The target was the anti-sigma factor antagonist from Saccharothrix, possibly a single domain of it.

Target sequence: MSEEPTSAPITVRADTIGDVPVLRIAGELDMQTTEVVRGELLVRLDVAGGPLVLDLTEVTFLSSSGLALLVEAAQHAERRGTAFVIAAAHRAVLRPIQATNLDEELPVYPRLDHALAALGGPTGARTSSPGD

Starting nanobody, numbered sequentially like the target: DVQLVESGGGLVQPGGSLRLSCAASGDISGILMVGWYRQAPGKQRELVATIFLGGVTRYADSVKGRFTISRDNAKNTVYLQMNSLRPEDTAVYYCNAVDLVRGRGPPHYWGQGTLVTVSS

Computed backbone of the complex, before any changes:
């Protein structure tokens, strides 16, 4: 097995917030680090019954390979009916998505709490309030 | 830096087929996405199909099942196979390539367009 330590570190951490699985990524998504993330991400999207949040809020660079992975993941989730959302804050992630017109294809939220809320979003009737 | 030249457009009857080609002057095998857009008279340019690095494809709903995008890296060319053509497919078709460059906005490259007319 090839042992080639990367000089561009990446952190991949699995977490659960409430009942929602969260995959947290920190660092730069380049050609090599994207392959590490790809393995973890696609396996988790295949898990039956569960939503998934991909947390990219600590990602500071997104290569062509990285963005292509996001498209692949969203398409995979859509075919399986899996709820999949992305949290991203850094311009290096948001700008490529917007500039390529993928913002309608990729369910991106600016913070992790917004992404989590989208998965548990409101159901049923709305209630009126005094400020309504 | 990358130049795109479309070819293969023409006049075709409804139900017919055409294959569009997008030949690139530079190596496109590492480019994020290459795709086809179209613009009918008086309408906005719209996405038709995209092929991404790694081979993932996306299609507009109006062309799914009828159009196929593919890439031949050895010939540095992207194809759009258009089957079961309809009058509403009449448009100028443009090839587009988009890449990501560190520290810059994504460069976009466009071809000049090739006209497809679907008419009885």

Every structure and every change in binding described here was computed, and none was measured at the bench.

The first round tried L100V in the nanobody's CDR3, and predicted affinity hardly moved. Leucine had rested against the target's S64, L67 and P96. The shorter valine gave up L67 but gained S63 and a backbone hydrogen bond to S64, apparently an even trade. The starting design remained the incumbent.

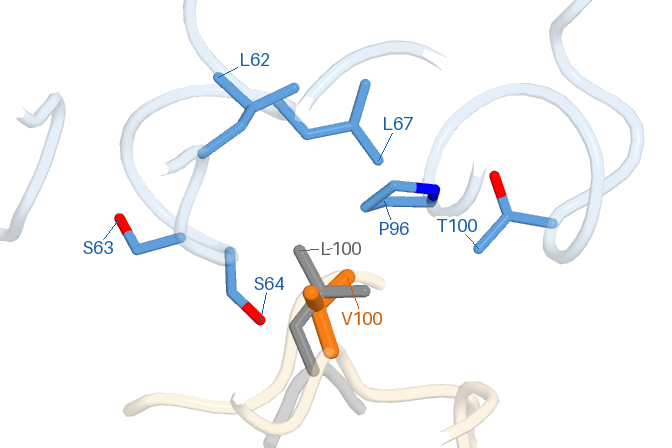
L100V among target residues S63, S64, L67 and P96, with the old side chain gray, the new one orange and the target blue. The close-ups each come from a single predicted structure, whose polar contacts are dashed; the text counts only contacts that most of the models share.

In round two, I31F in CDR1 raised predicted affinity and gave us a new incumbent. Isoleucine had made no lasting contact, and phenylalanine only grazed the target's S64. Next door, however, the nanobody's L32 picked up target T100, so the benefit may have been indirect, through the way the loop sat.

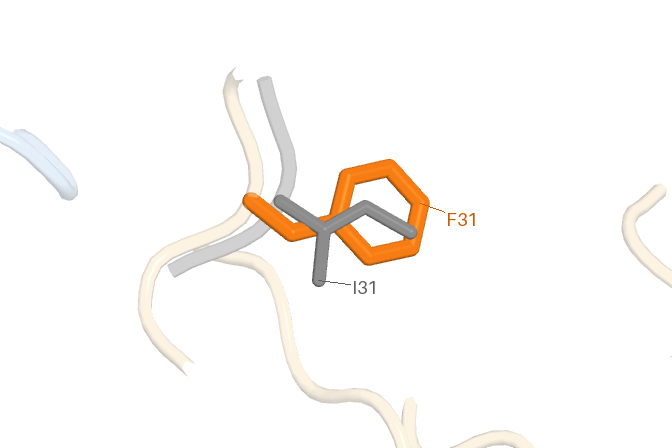
I31F, with no target residue near enough to be drawn.

Round three returned to L100V, now alongside F31, and this variant was expected to be a stronger binder. Here leucine already had the contact with target S63 and the backbone hydrogen bond to S64. Valine kept both, along with P96, and lost L67, while the nanobody's R58 eased away from target E105. Those contacts did not explain the gain, but the same substitution had evidently fared differently in a new background. The incumbent now carried I31F+L100V.

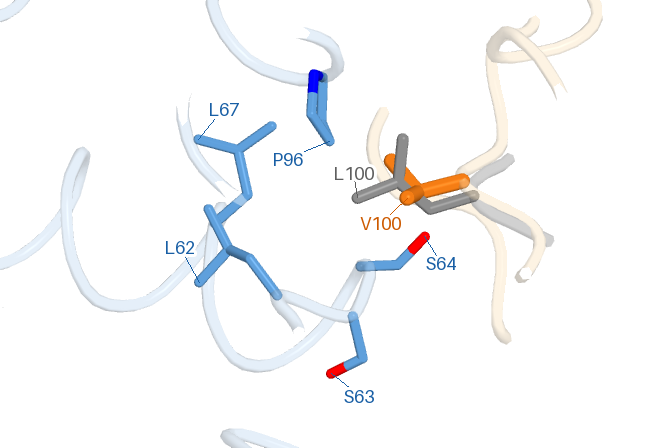
L100V beside target residues S63, S64, L67 and P96.

Next came D99N in CDR3, which left predicted affinity essentially level. Aspartate and asparagine each formed a hydrogen bond to target S64, suggesting that the negative charge was dispensable. The incumbent kept its aspartate.

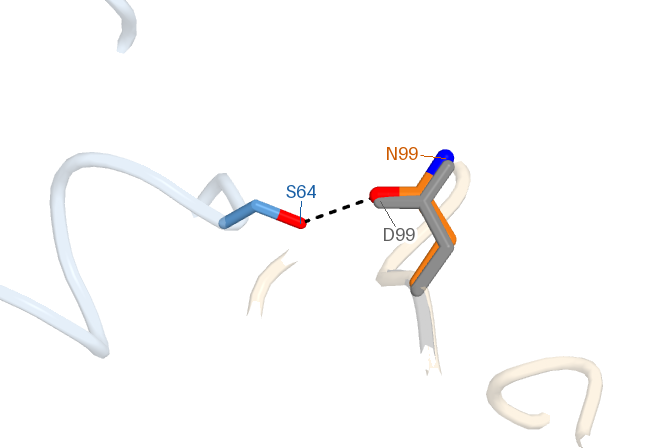
D99N with the target's S64.

With G30D in CDR1, predicted affinity fell sharply. Glycine had only brushed target S64, and the aspartate variant could not be placed reliably on the target. Perhaps the loop needed glycine's backbone freedom, or could not accommodate a charge there.

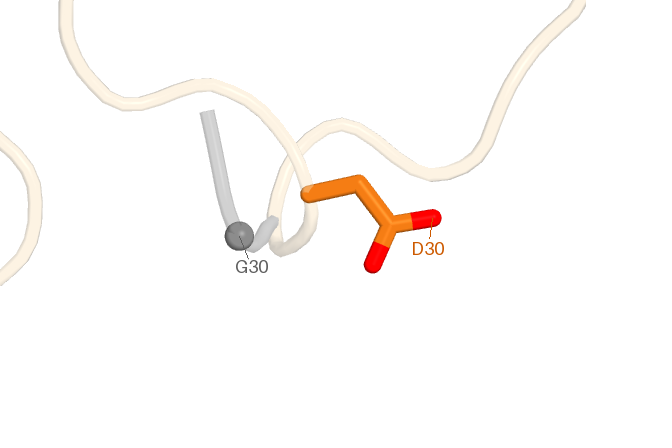
G30D laid onto the earlier design's pose, with no target residue close enough to show.

Round six, R58K in CDR2, was expected to bind about as well as the incumbent. Arginine had been at the fringe of the target's V71, Q75 and E105, whereas lysine lay against E105 and formed a salt bridge with it. An exposed ion pair competes with water, which may be why it brought no clear benefit. Arginine stayed.

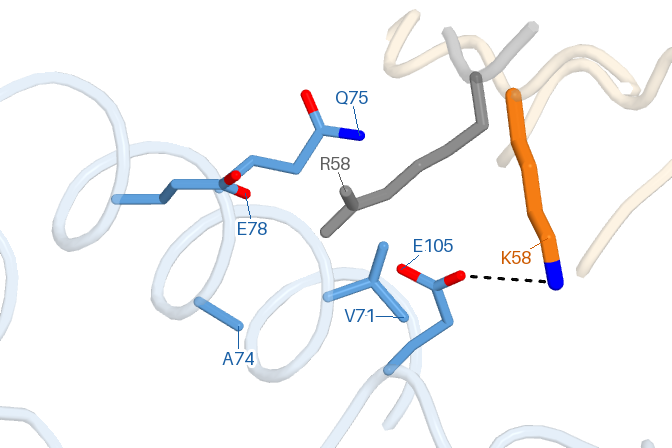
R58K near target residues V71, Q75 and E105.

P106F, in CDR3, gave what was expected to be a weaker binder. Proline had sat against the target's P96, A99 and T100. Phenylalanine kept the first two and exchanged T100 for R95, while the nanobody's R58 regained its packing against target E105. The compact proline probably fitted this helical surface better, and may also have stiffened the loop.

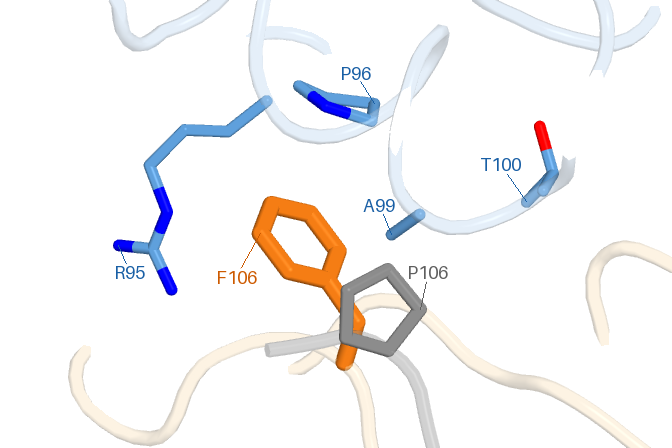
P106F against target residues R95, P96, A99 and T100.

Round eight made L32W in CDR1, and predicted affinity dropped steeply. Leucine had nestled among the target's S64, L67, A68 and T100, with a backbone hydrogen bond to S64. Tryptophan yielded no trustworthy complex, plausibly because its double ring could not fit a space shaped for leucine.

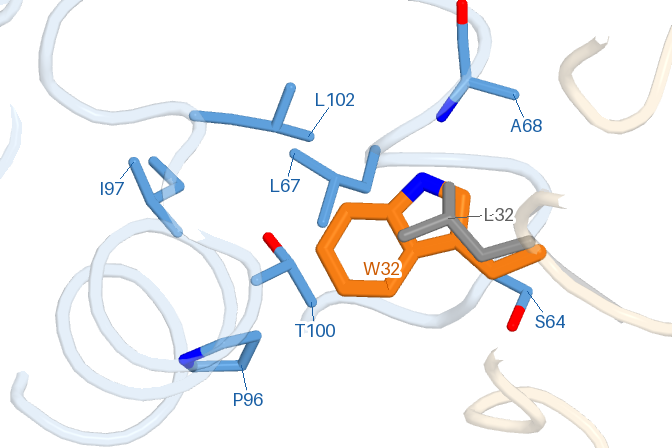
L32W laid onto the earlier design's pose, among target residues S64, L67, A68 and T100.

In round nine, F52L in CDR2 was expected to make a much weaker binder. Both side chains touched the target's hydrophobic V71 and L102, but the surroundings shifted. The nanobody's R58 gained contact with target L102 and hydrogen bonds to the backbone of T100 and N101. Meanwhile, nanobody L32 lost target A68, V100 lost its hydrogen bond to S64, and P106 lost T100. The aromatic ring seemed to support the fit of the other loops.

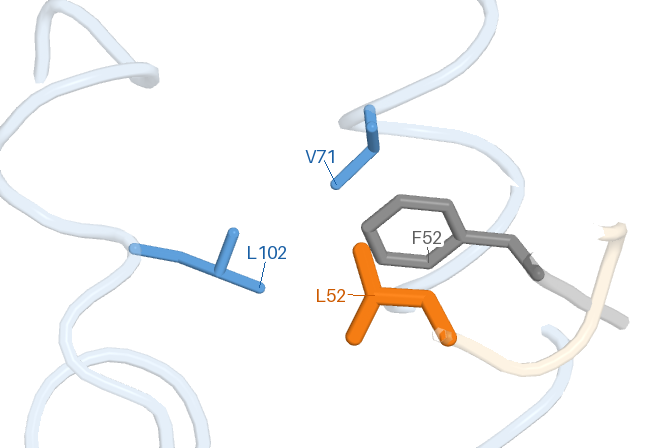
F52L with the target's V71 and L102.

L32I followed, and predicted affinity fell a long way. Leucine's contacts around target L67 and A68 gave way to a complex with no dependable arrangement. Isoleucine is the same size and similarly hydrophobic but branches nearer the backbone, so shape appeared to matter.

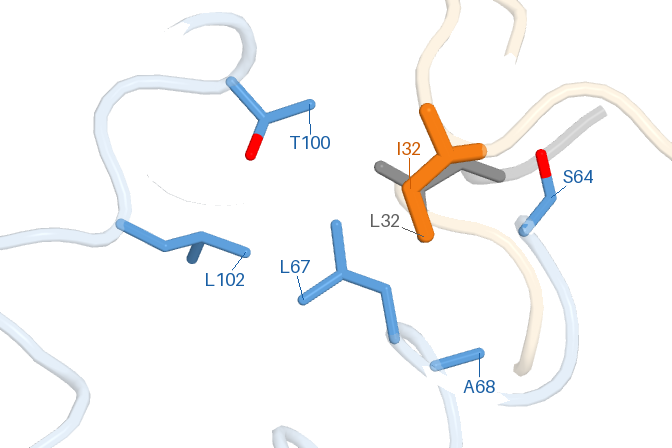
L32I among target residues S64, L67, A68 and T100.

Round eleven tried L32S, and the expected result was a far weaker binder. No convincing binding position emerged. A small, polar serine would presumably leave empty the space that leucine had filled between target L67, A68 and T100.

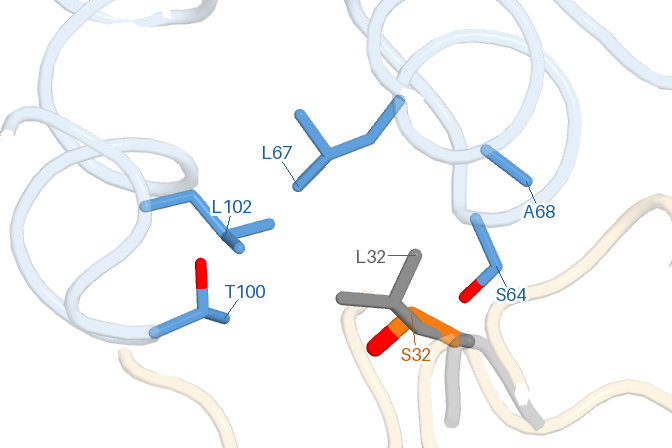
L32S laid onto the earlier design's pose, near target residues S64, L67, A68 and T100.

H108Y, in CDR3, sent predicted affinity sharply down. Histidine had formed a hydrogen bond to the backbone of target A99, while the tyrosine variant had no reliable placement. The longer side chain may have crowded that spot, though no contacts were available to confirm it.

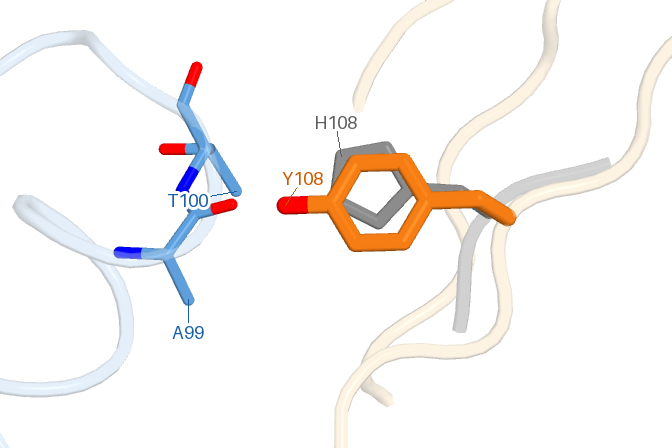
H108Y laid onto the earlier design's pose, beside target residues A99 and T100.

In round thirteen, L32V was expected to bind much more weakly. Valine still reached target S64 and L67, but lost A68, T100 and the backbone hydrogen bond. Small rearrangements elsewhere, including nanobody F52 meeting target T100, did not compensate. With larger, smaller, polar and differently branched replacements all faring badly, the site appeared to need leucine's particular reach and shape.

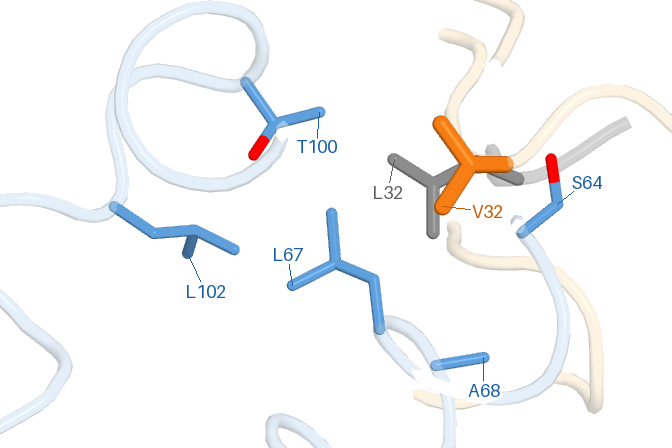
L32V among target residues S64, L67, A68 and T100.

The substitution V100T in CDR3 brought a large fall in predicted affinity. Valine had lain against target S63, S64 and P96, and with threonine the binding arrangement became uncertain. The two are nearly the same shape, but threonine has a hydroxyl in place of a methyl. Since leucine had also been tolerated, this position probably needed a nonpolar side chain.

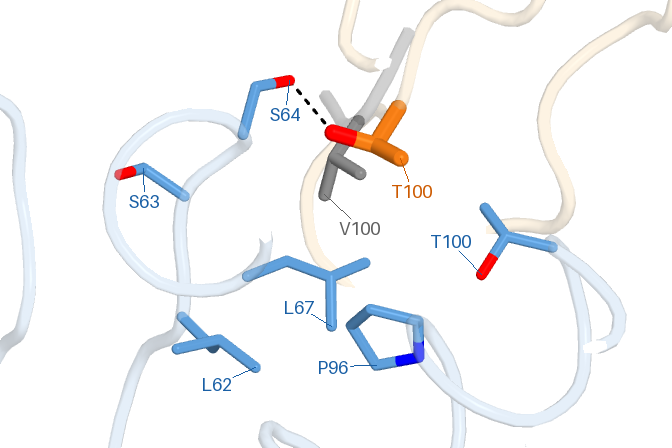
V100T near target residues S63, S64, L67 and P96.

Round fifteen introduced G54Y in CDR2, and predicted affinity rose substantially. Glycine had made no persistent contact. Tyrosine lay across the target's T34, R38, S65, A68, L69 and E72, and formed a hydrogen bond to E35. A broad ring with a polar tip suited this mixed surface, apparently bridging two helices. That seemed to outweigh the loss of nanobody L53's contact with target S64 and of H108's hydrogen bond to target A99. This variant became the incumbent.

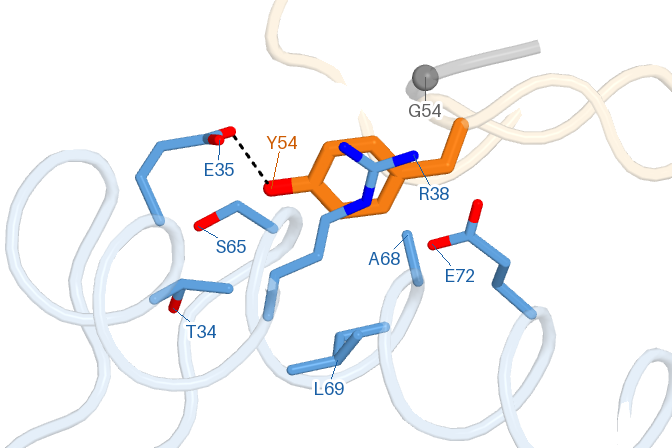
G54Y among target residues T34, E35, R38, S65, A68, L69 and E72.

The best design overall carried I31F+G54Y+L100V. It had a confidently modelled interface and was expected to be a much stronger binder than the starting nanobody.

Its sequence was: DVQLVESGGGLVQPGGSLRLSCAASGDISGFLMVGWYRQAPGKQRELVATIFLYGVTRYADSVKGRFTISRDNAKNTVYLQMNSLRPEDTAVYYCNAVDVVRGRGPPHYWGQGTLVTVSS

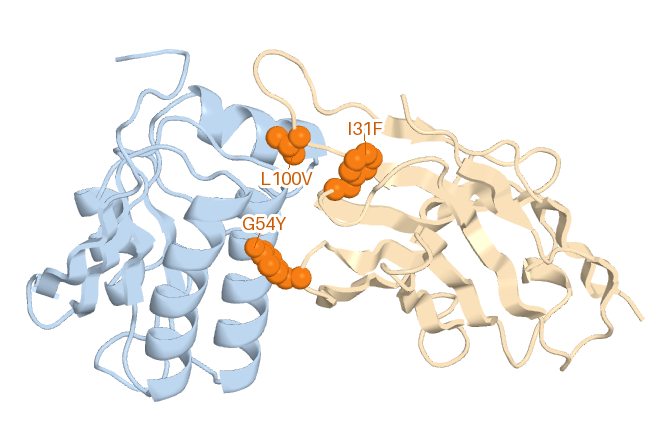
The whole final complex, with the target pale blue, the nanobody pale orange and the side chains that differ from the start as orange spheres.

So what did this target want from a binder? The predictions favored a closely fitted hydrophobic core: leucine at nanobody position 32 against target L67, A68 and T100, phenylalanine at 52 over V71 and L102, and a nonpolar valine at 100 beside S63, S64 and P96. They strongly favored tyrosine at 54, reaching the helix that carries target E35. Around that core, they preferred phenylalanine at nanobody position 31, glycine at 30, proline at 106 and histidine at 108, although histidine's hydrogen bond did not persist in the best design.

There was more latitude at nanobody position 99, where aspartate or asparagine could hydrogen-bond to target S64, and at 58, where arginine or lysine could face E105. The predictions argued against aspartate at nanobody position 30, bulkier rings at 106 and 108, a polar group at 100, and any reshaping of 32 or 52, where even conservative substitutions were costly.